Antibody edits against an archaeal peptidyl-tRNA hydrolase

Our target is an archaeal peptidyl-tRNA hydrolase: MKQAIVVRKDLKMKCGKIAGQVAHASLISYREQVKKDNDKAWCWVFRNQPKIVLKVRSEEEIKSVESKCKKLGVNCALVHDAGKTQIEPNTLTAIGIGPDEDDIIDSIVEDLKLL

Our starting antibody Fv, numbered sequentially along each chain: VH: QVQLPESGPRLVKPSETLSLTCSVSGESISNGHYAWTWIRQHPGKGLEWIGNILAFTLTSYSPSLKTRLTISIDTSKNQFYLRLNSATAADTAVYYCARMPGPGDIGGPFPAESHVWGQGTTVTVSS VL: DIVMTQSPLSLPVTPGEPASISCRSSQSLLFTDGYNMLDWYLQKPGQSPQLLIYLESNRASGVPDRFSGSGSGTYFTLKISRVEAEDVGVYYCMQMYHPYFTFGQGTKVEIK

Modelled complex:
């Protein structure tokens, strides 16, 4: 069980802003998984919430990841920034994936680089 | 020393709700590192897992009981609870509460030995 | 659900002789971190269950060294090197790999 979070590196967000988007994505993805598949959420918490964080260079790459999740029936959550600091309002900044089985998560993010 | 006394009515009428309390003593239930568990044993039968609560809100229920079962936690009272609606004679059993291993510290080893069992309480469902 | 199957279900023993109980799971209990998520319990007559072995092979505190656990994946064994009269009771394996913690049916150990 692990969760993957994919952030846009092309937005030039400073590390504090990136960390905030990662935290938001992690919480939203988790809360949605509790509703959709409580057992997967339970297993992930039981294993101490393992996470990996990856980077992409565009909104299109986030959308491609979302499409992979939908095809596989894997929970995911898009994160849009409110636009109060550093970037435009309603900018897609990240996607949270799962939590789910390791091999399923890996198949979705295998071509992405760690942050 | 951690102890898990069970309490609640010993006799429940059919169709009523079976309600039990597990009081946790010797530690705070609010640390969130355990699976707080209910287990039962019918007369002359083996152990049956009923359900857990993890991280204060994450429940997991036995599929055969899921539609009637609620497990909850109250950190301010240091207690967790079992509610089983629409009781029948088939629910007559000894009920145990237990602390089972949960998540460890971030980056730490999986928690090894953290098991604690209550003494058990007999609940009879009959008219 | 992960189904846990114990064998034998009844085990008459003579004190001083070895005993062995097996437990099979319907799927692997091995985590990717190398832990086999399998515990063994003893329920002595009239008592609540007590932990004997955790994570496949680790003896719980206060458990005599005549008890040992082994196995991996889907097949596990509890051994008692020399049975004593106080070892009578029902032995259960339990999996903690899946949130539906499931027990085996139990193995009743009793003196012949």
């Amino acid at each position: 069980m692990k969760q993957a979070i994919v952030v846009r590196k092309d937005l030039k967000m400073k590390c504090g802003k990136i960390a905030g988007q990662v935290a938001h994505a992690s919480l939203i993805s988790y809360r949605e998984q509790v509703k959709k598949d409580n057992d997967k959420a339970w297993c992930w918490v039981f294993r101490n919430q393992p996470k990996i964080v990856l980077k992409v260079r565009s909104e299109e790459e986030i959308k491609s990841v979302e499409s992979k999740c939908k095809k596989l029936g894997v929970n995911c959550a898009l994160v849009h920034d409110a636009g109060k600091t550093q970037i435009e309002p309603n900018t897609l900044t990240a996607i949270g994936i799962g939590p789910d089985e390791d091999d399923i998560i890996d198949s979705i993010v295998e071509d992405l680089k760690l942050l | 020393q951690v102890q898990l006394p069970e309490s609640g009515p010993r006799l429940v009428k059919p169709s009523e709700t079976l309600s039990l309390t597990c009081s946790v003593s010797g530690e705070s239930i609010s640390n969130g590192h355990y699976a707080w568990t209910w287990i039962r044993q019918h007369p002359g039968k083996g152990l049956e897992w009923i359900g857990n609560i993890l991280a204060f809100t994450l429940t997991s229920y036995s599929p055969s009981l899921k539609t009637r079962l609620t497990i909850s936690i109250d950190t301010s009272k240091n207690q967790f609870y079992l509610r089983l609606n629409s009781a029948t004679a088939a629910d007559t059993a000894v009920y145990y509460c237990a602390r089972m291993p949960g998540p460890g510290d971030i980056g730490g080893p999986f928690p090894a030995e953290s098991h604690v069992w209550g003494q058990g309480t007999t609940v009879t469902v009959s008219s | 659900d992960i189904v846990m199957t114990q064998s034998p279900l009844s085990l008459p023993v003579t004190p001083g002789e070895p005993a062995s109980i097996s437990c099979r799971s319907s799927q692997s209990l091995l985590f990717t971190d190398g832990y086999n998520m399998l515990d063994w319990y003893l329920q002595k007559p009239g008592q609540s269950p007590q932990l004997l072995i955790y994570l496949e092979s680790n003896r719980a505190s206060g458990v005599p060294d005549r008890f040992s656990g082994s196995g991996s994946g889907t097949y596990f064994t509890l051994k008692i090197s020399r049975v004593e009269a106080e070892d009578v009771g029902v032995y259960y394996c339990m999996q903690m790999y899946h949130p539906y913690f499931t027990f085996g049916q139990g193995t009743k150990v009793e003196i012949k």

All structures and binding outcomes here are computed, with no affinity measurements behind them.

1. We begin with heavy-chain Phe56Asn + light-chain Pro99Ala + Tyr100Arg. Predicted outcome: a gain of affinity. In CDR-H2, Asn56 hydrogen-bonds to target Tyr30, where phenylalanine had no steady contact. In CDR-L3, Ala99 keeps target Trp42 and trades Cys43 for Asp39, while Arg100 turns a hydrogen bond with that aspartate into a salt bridge. Better polar pairing plausibly helps, though we cannot divide the credit. This mutant becomes our reference.

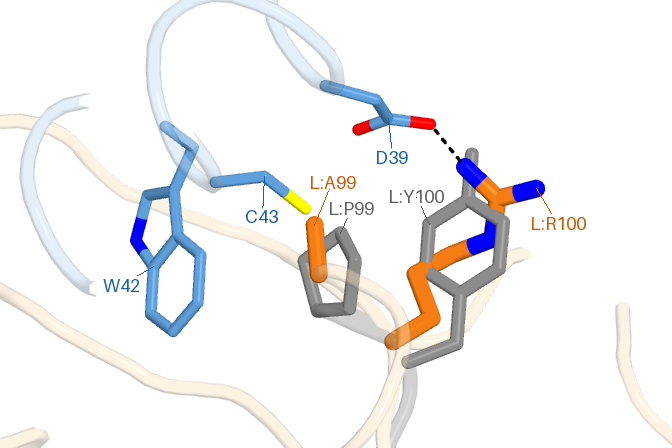
Light-chain Pro99Ala + Tyr100Arg beside target Asp39, Trp42 and Cys43, with old side chains gray, new ones orange and target residues blue. Throughout, dashed lines are the polar contacts of just the one model drawn; some don't hold up in repeat predictions, and the text doesn't count them.

2. If heavy-chain Leu58Phe + Pro101Phe + light-chain Arg100Tyr is engineered in, we expect a far looser partner. Leu58 lay against target Tyr30, Val34, Ala41, Trp42 and Val45, and Pro101 grazed Phe46. The mutant has no reliable placement, so crowding by the rings and removal of the Asp39 salt bridge remain only suspects.

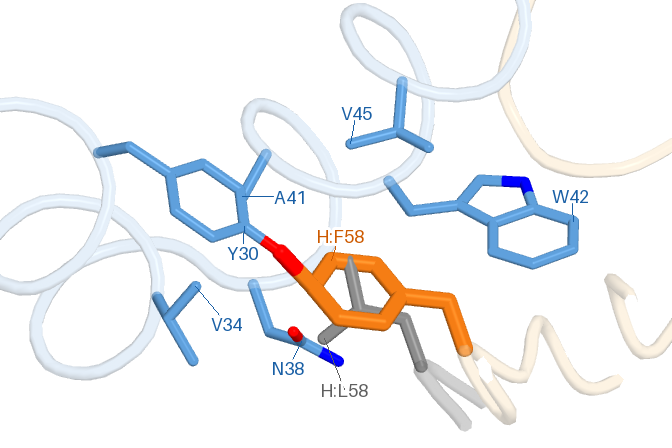
Heavy-chain Leu58Phe among target Tyr30, Val34, Trp42 and Val45.

3. In the modelled complex, heavy-chain Ser60Thr + light-chain Met96Glu sharply reduces affinity. Ser60 rested on target Trp42, and Met96 brushed Phe46. We get no trustworthy new contacts, but a branched side chain or a charge may fit poorly beside these aromatic rings.

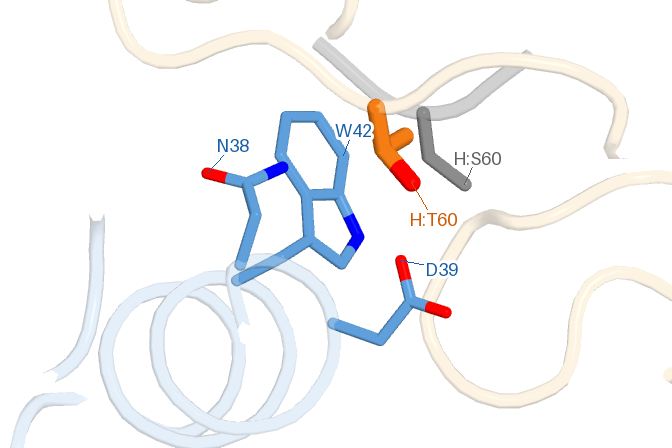
Heavy-chain Ser60Thr near target Asn38, Asp39 and Trp42.

4. Predicted affinity after heavy-chain Leu58Asn + Gly102Glu: greatly reduced. Asparagine puts a polar amide where leucine covered a largely hydrophobic patch, and glutamate adds bulk and charge where glycine skimmed target Phe46. Either could be costly, and the binding arrangement is uncertain.

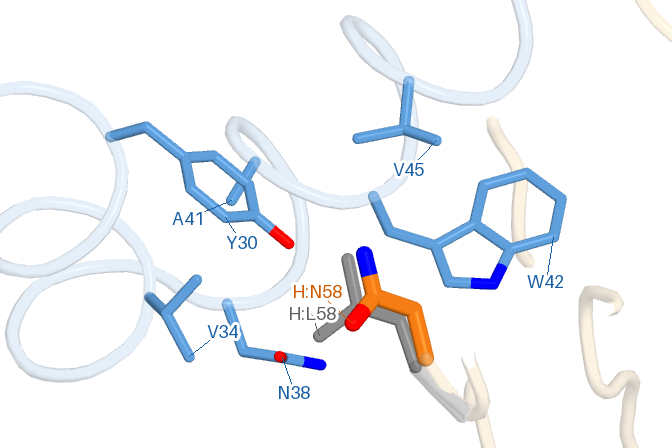
Heavy-chain Leu58Asn overlaid on the reference pose, near target Val34, Trp42 and Val45.

5. Light-chain Phe31Tyr + His98Thr is predicted to favor binding. In CDR-L1, Tyr31 keeps the packing against target Arg47 and adds a hydrogen bond to the Met1 backbone, presumably through its hydroxyl. Position 98 stays marginal, losing a faint touch on target Trp42. Heavy-chain His33 and Gly104 also gain hydrogen bonds to target Asn48, so the benefit may be distributed. We carry both edits into the reference.

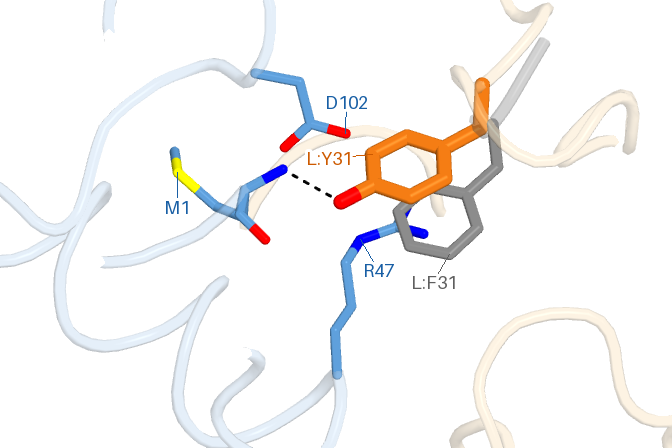
Light-chain Phe31Tyr with target Met1, Arg47 and Asp102.

6. Next is heavy-chain Met100Phe + light-chain Tyr97Arg. Predicted outcome: essentially no change in affinity. Phe100, like the methionine, only grazes target Phe46. Arg97 retains a backbone hydrogen bond to target Arg47 and gains a salt bridge to Glu101, but sits near Arg47's positive charge. Attraction and repulsion may cancel, and heavy-chain Gly104 and Ile106 lose contacts too. We keep the reference.

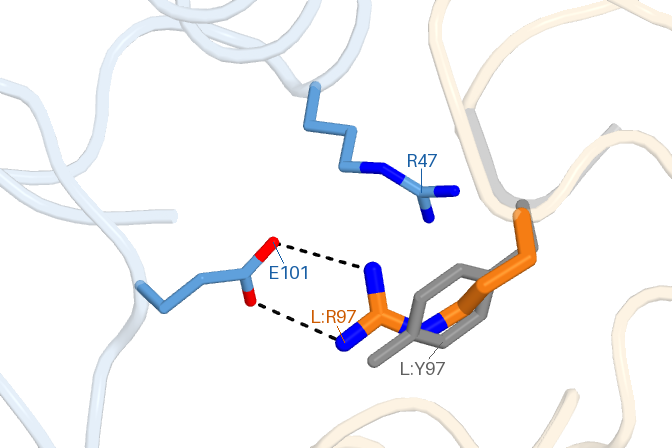
Light-chain Tyr97Arg with target Arg47 and Glu101.

7. With heavy-chain Ala35Ile + light-chain Arg100Lys, the target should find a much looser partner, by prediction. Ala35, in CDR-H1, nestled against target Trp42 and Phe46, where isoleucine may be too large. Lysine preserves the charge that paired with target Asp39, but not arginine's geometry. Without a dependable pose, we cannot separate these explanations.

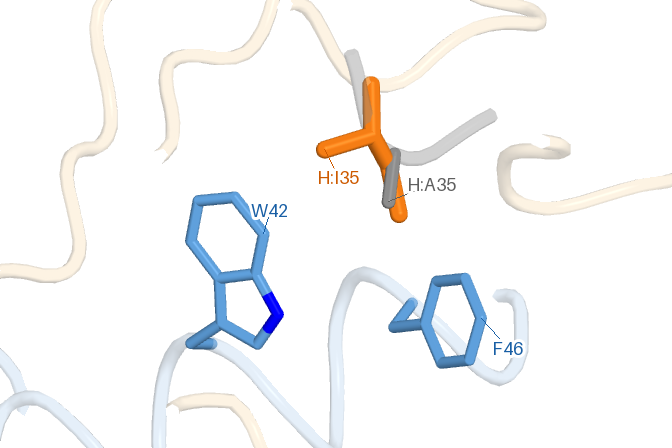
Heavy-chain Ala35Ile against target Trp42 and Phe46.

8. For the computed complex, heavy-chain Tyr34Phe + Ile106Glu is strongly affinity-reducing. Position 34 loses its faint contact with target Phe46. In CDR-H3, Ile106 packed against target Pro50, whereas glutamate merely brushes Asn48. Nearby, heavy-chain His33 lets go of Asn48 and Ala35 of Phe46. The Pro50 contact also vanished in mutant 6 without a net penalty, so the wider rearrangement may matter more.

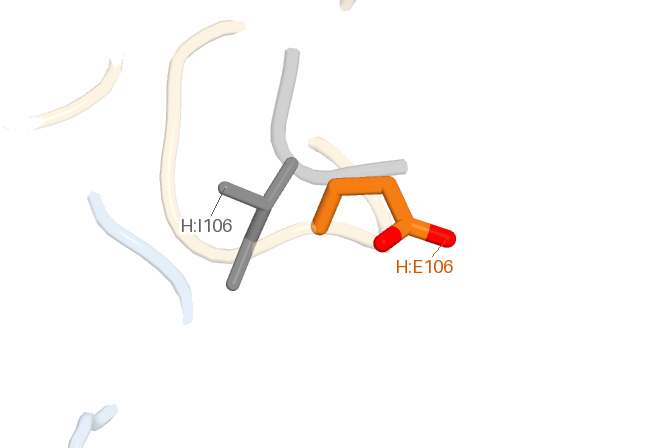
Heavy-chain Ile106Glu, with the reference overlaid on the new pose and no target residue close enough to draw.

9. Expected affinity after heavy-chain Leu58Phe + Gly102Val: much lower. Leucine packed against target Val34, Ala41 and Trp42, with a backbone hydrogen bond to the last, and glycine just reached Phe46. No convincing pose emerges. Both positions may be short of room, though neither has been edited alone.

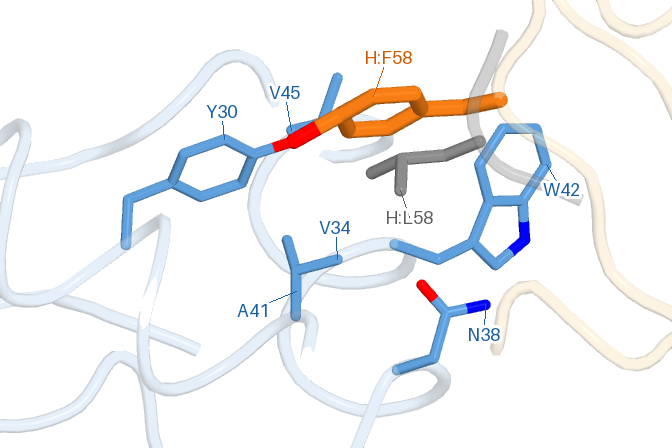
Heavy-chain Leu58Phe beside target Val34, Ala41 and Trp42.

10. Heavy-chain Pro103Ile + light-chain Tyr97Arg is computed to be favorable for binding. Ile103 packs against target Arg47, as proline did. Arg97 exchanges the backbone hydrogen bond to Arg47 for a salt bridge with target Glu101, now without the close like charge seen in mutant 6. Perhaps isoleucine lets the loops settle differently, so the gain belongs to the pair. This is our new reference.

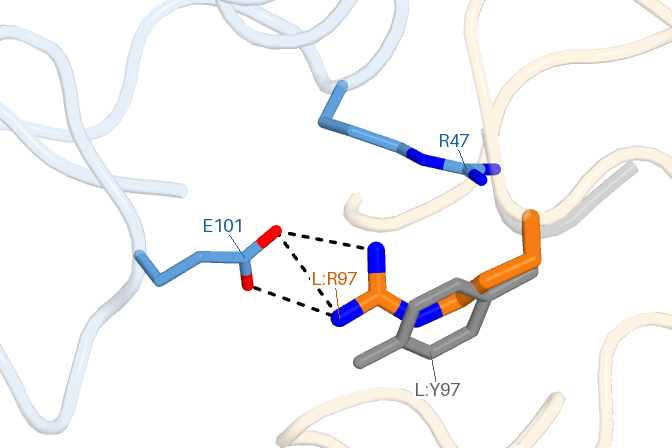
Light-chain Tyr97Arg near target Arg47 and Glu101.

11. Now take heavy-chain Tyr34Phe + light-chain Thr32Ser. Predicted outcome: affinity about the same. Phe34 still skims target Phe46, and Ser32 preserves threonine's hydrogen bond and packing with target Asp102. The tolerance of Phe34 here points toward Ile106Glu as the trouble in mutant 8, although the backgrounds differ. The reference stands.

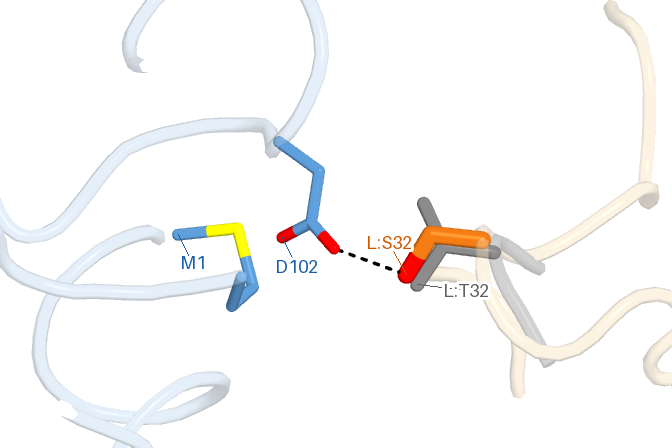
Light-chain Thr32Ser with target Met1 and Asp102.

12. If we introduce heavy-chain Ala35Tyr + light-chain Arg97Asp, the predicted partnership is far weaker. A large ring replaces the methyl against target Trp42 and Phe46, and an acid replaces the partner of target Glu101. Crowding and repulsion are both plausible, but the mutant cannot be placed with confidence.

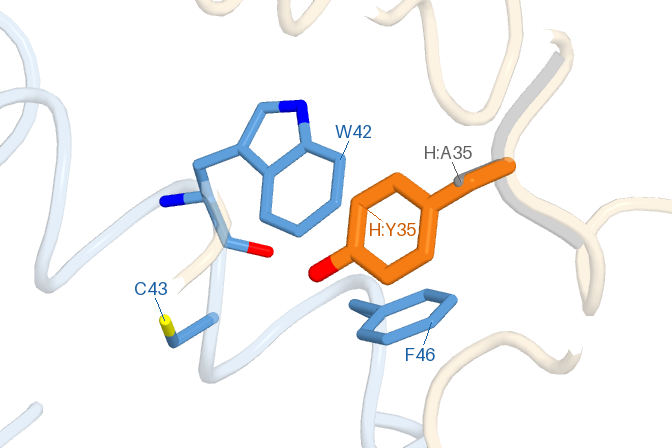
Heavy-chain Ala35Tyr overlaid on the reference pose, near target Trp42, Cys43 and Phe46.

13. In the modelled complex, heavy-chain Ala35Ile + Leu54Phe lowers affinity substantially. Both positions keep target Trp42 and Phe46, and position 54 keeps Val45. Yet the binder shifts: despite new packing elsewhere, heavy-chain Asn56 loses its hydrogen bond to target Tyr30, and Leu58 its backbone bond to Trp42. The added bulk probably pushes the antibody out of register.

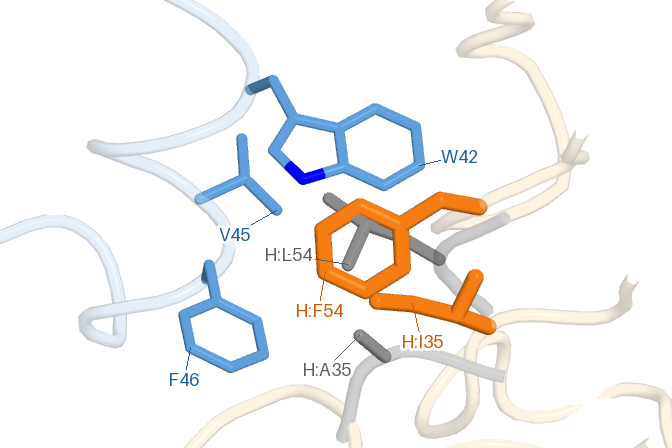
Heavy-chain Ala35Ile + Leu54Phe against target Trp42, Val45 and Phe46.

14. Predicted affinity after heavy-chain Thr57Gly + light-chain Met37Tyr + Met96His: reduced. Position 57 has no steady contact either way, position 37 still packs on target Arg47, and position 96 keeps its backbone hydrogen bond there. The contacts do not explain this loss.

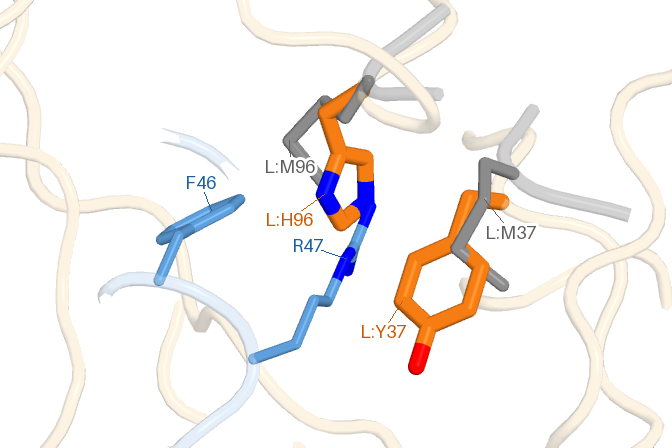
Light-chain Met37Tyr + Met96His near target Phe46 and Arg47.

Our best design is therefore mutant 10, predicted to bind far better than the start. It carries heavy-chain Phe56Asn + Pro103Ile and light-chain Phe31Tyr + Tyr97Arg + His98Thr + Pro99Ala + Tyr100Arg.

Its sequence is: VH: QVQLPESGPRLVKPSETLSLTCSVSGESISNGHYAWTWIRQHPGKGLEWIGNILANTLTSYSPSLKTRLTISIDTSKNQFYLRLNSATAADTAVYYCARMPGIGDIGGPFPAESHVWGQGTTVTVSS VL: DIVMTQSPLSLPVTPGEPASISCRSSQSLLYTDGYNMLDWYLQKPGQSPQLLIYLESNRASGVPDRFSGSGSGTYFTLKISRVEAEDVGVYYCMQMRTARFTFGQGTKVEIK

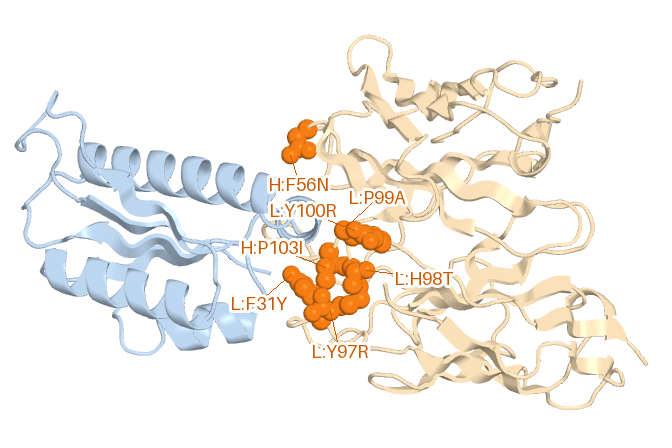
The final complex, with the target pale blue, the binder pale orange and side chains changed from the start as orange spheres.

So what does this target want? The predictions favor a snug fit over the helical patch around its Trp42 and Phe46: small heavy-chain Ala35 and Ser60, aliphatic heavy-chain Leu54 and Leu58, and aromatic light-chain Phe101. Target Arg47 takes packing from heavy-chain Ile103 and light-chain Tyr31 and Met37.

Around that core, they favor light-chain arginines at 97 and 100, facing target Glu101 and Asp39. Hydrogen bonds complete the rim: heavy-chain Asn56 to target Tyr30, light-chain Tyr31 to the Met1 backbone, and serine or threonine at light-chain 32 to Asp102.

They disfavor mutants that enlarge heavy-chain 35, 54, 58 or 102, make 58 polar, or place acids at heavy-chain 102 or 106 or light-chain 96 or 97. Because these edits always came with others, each individual warning remains an inference.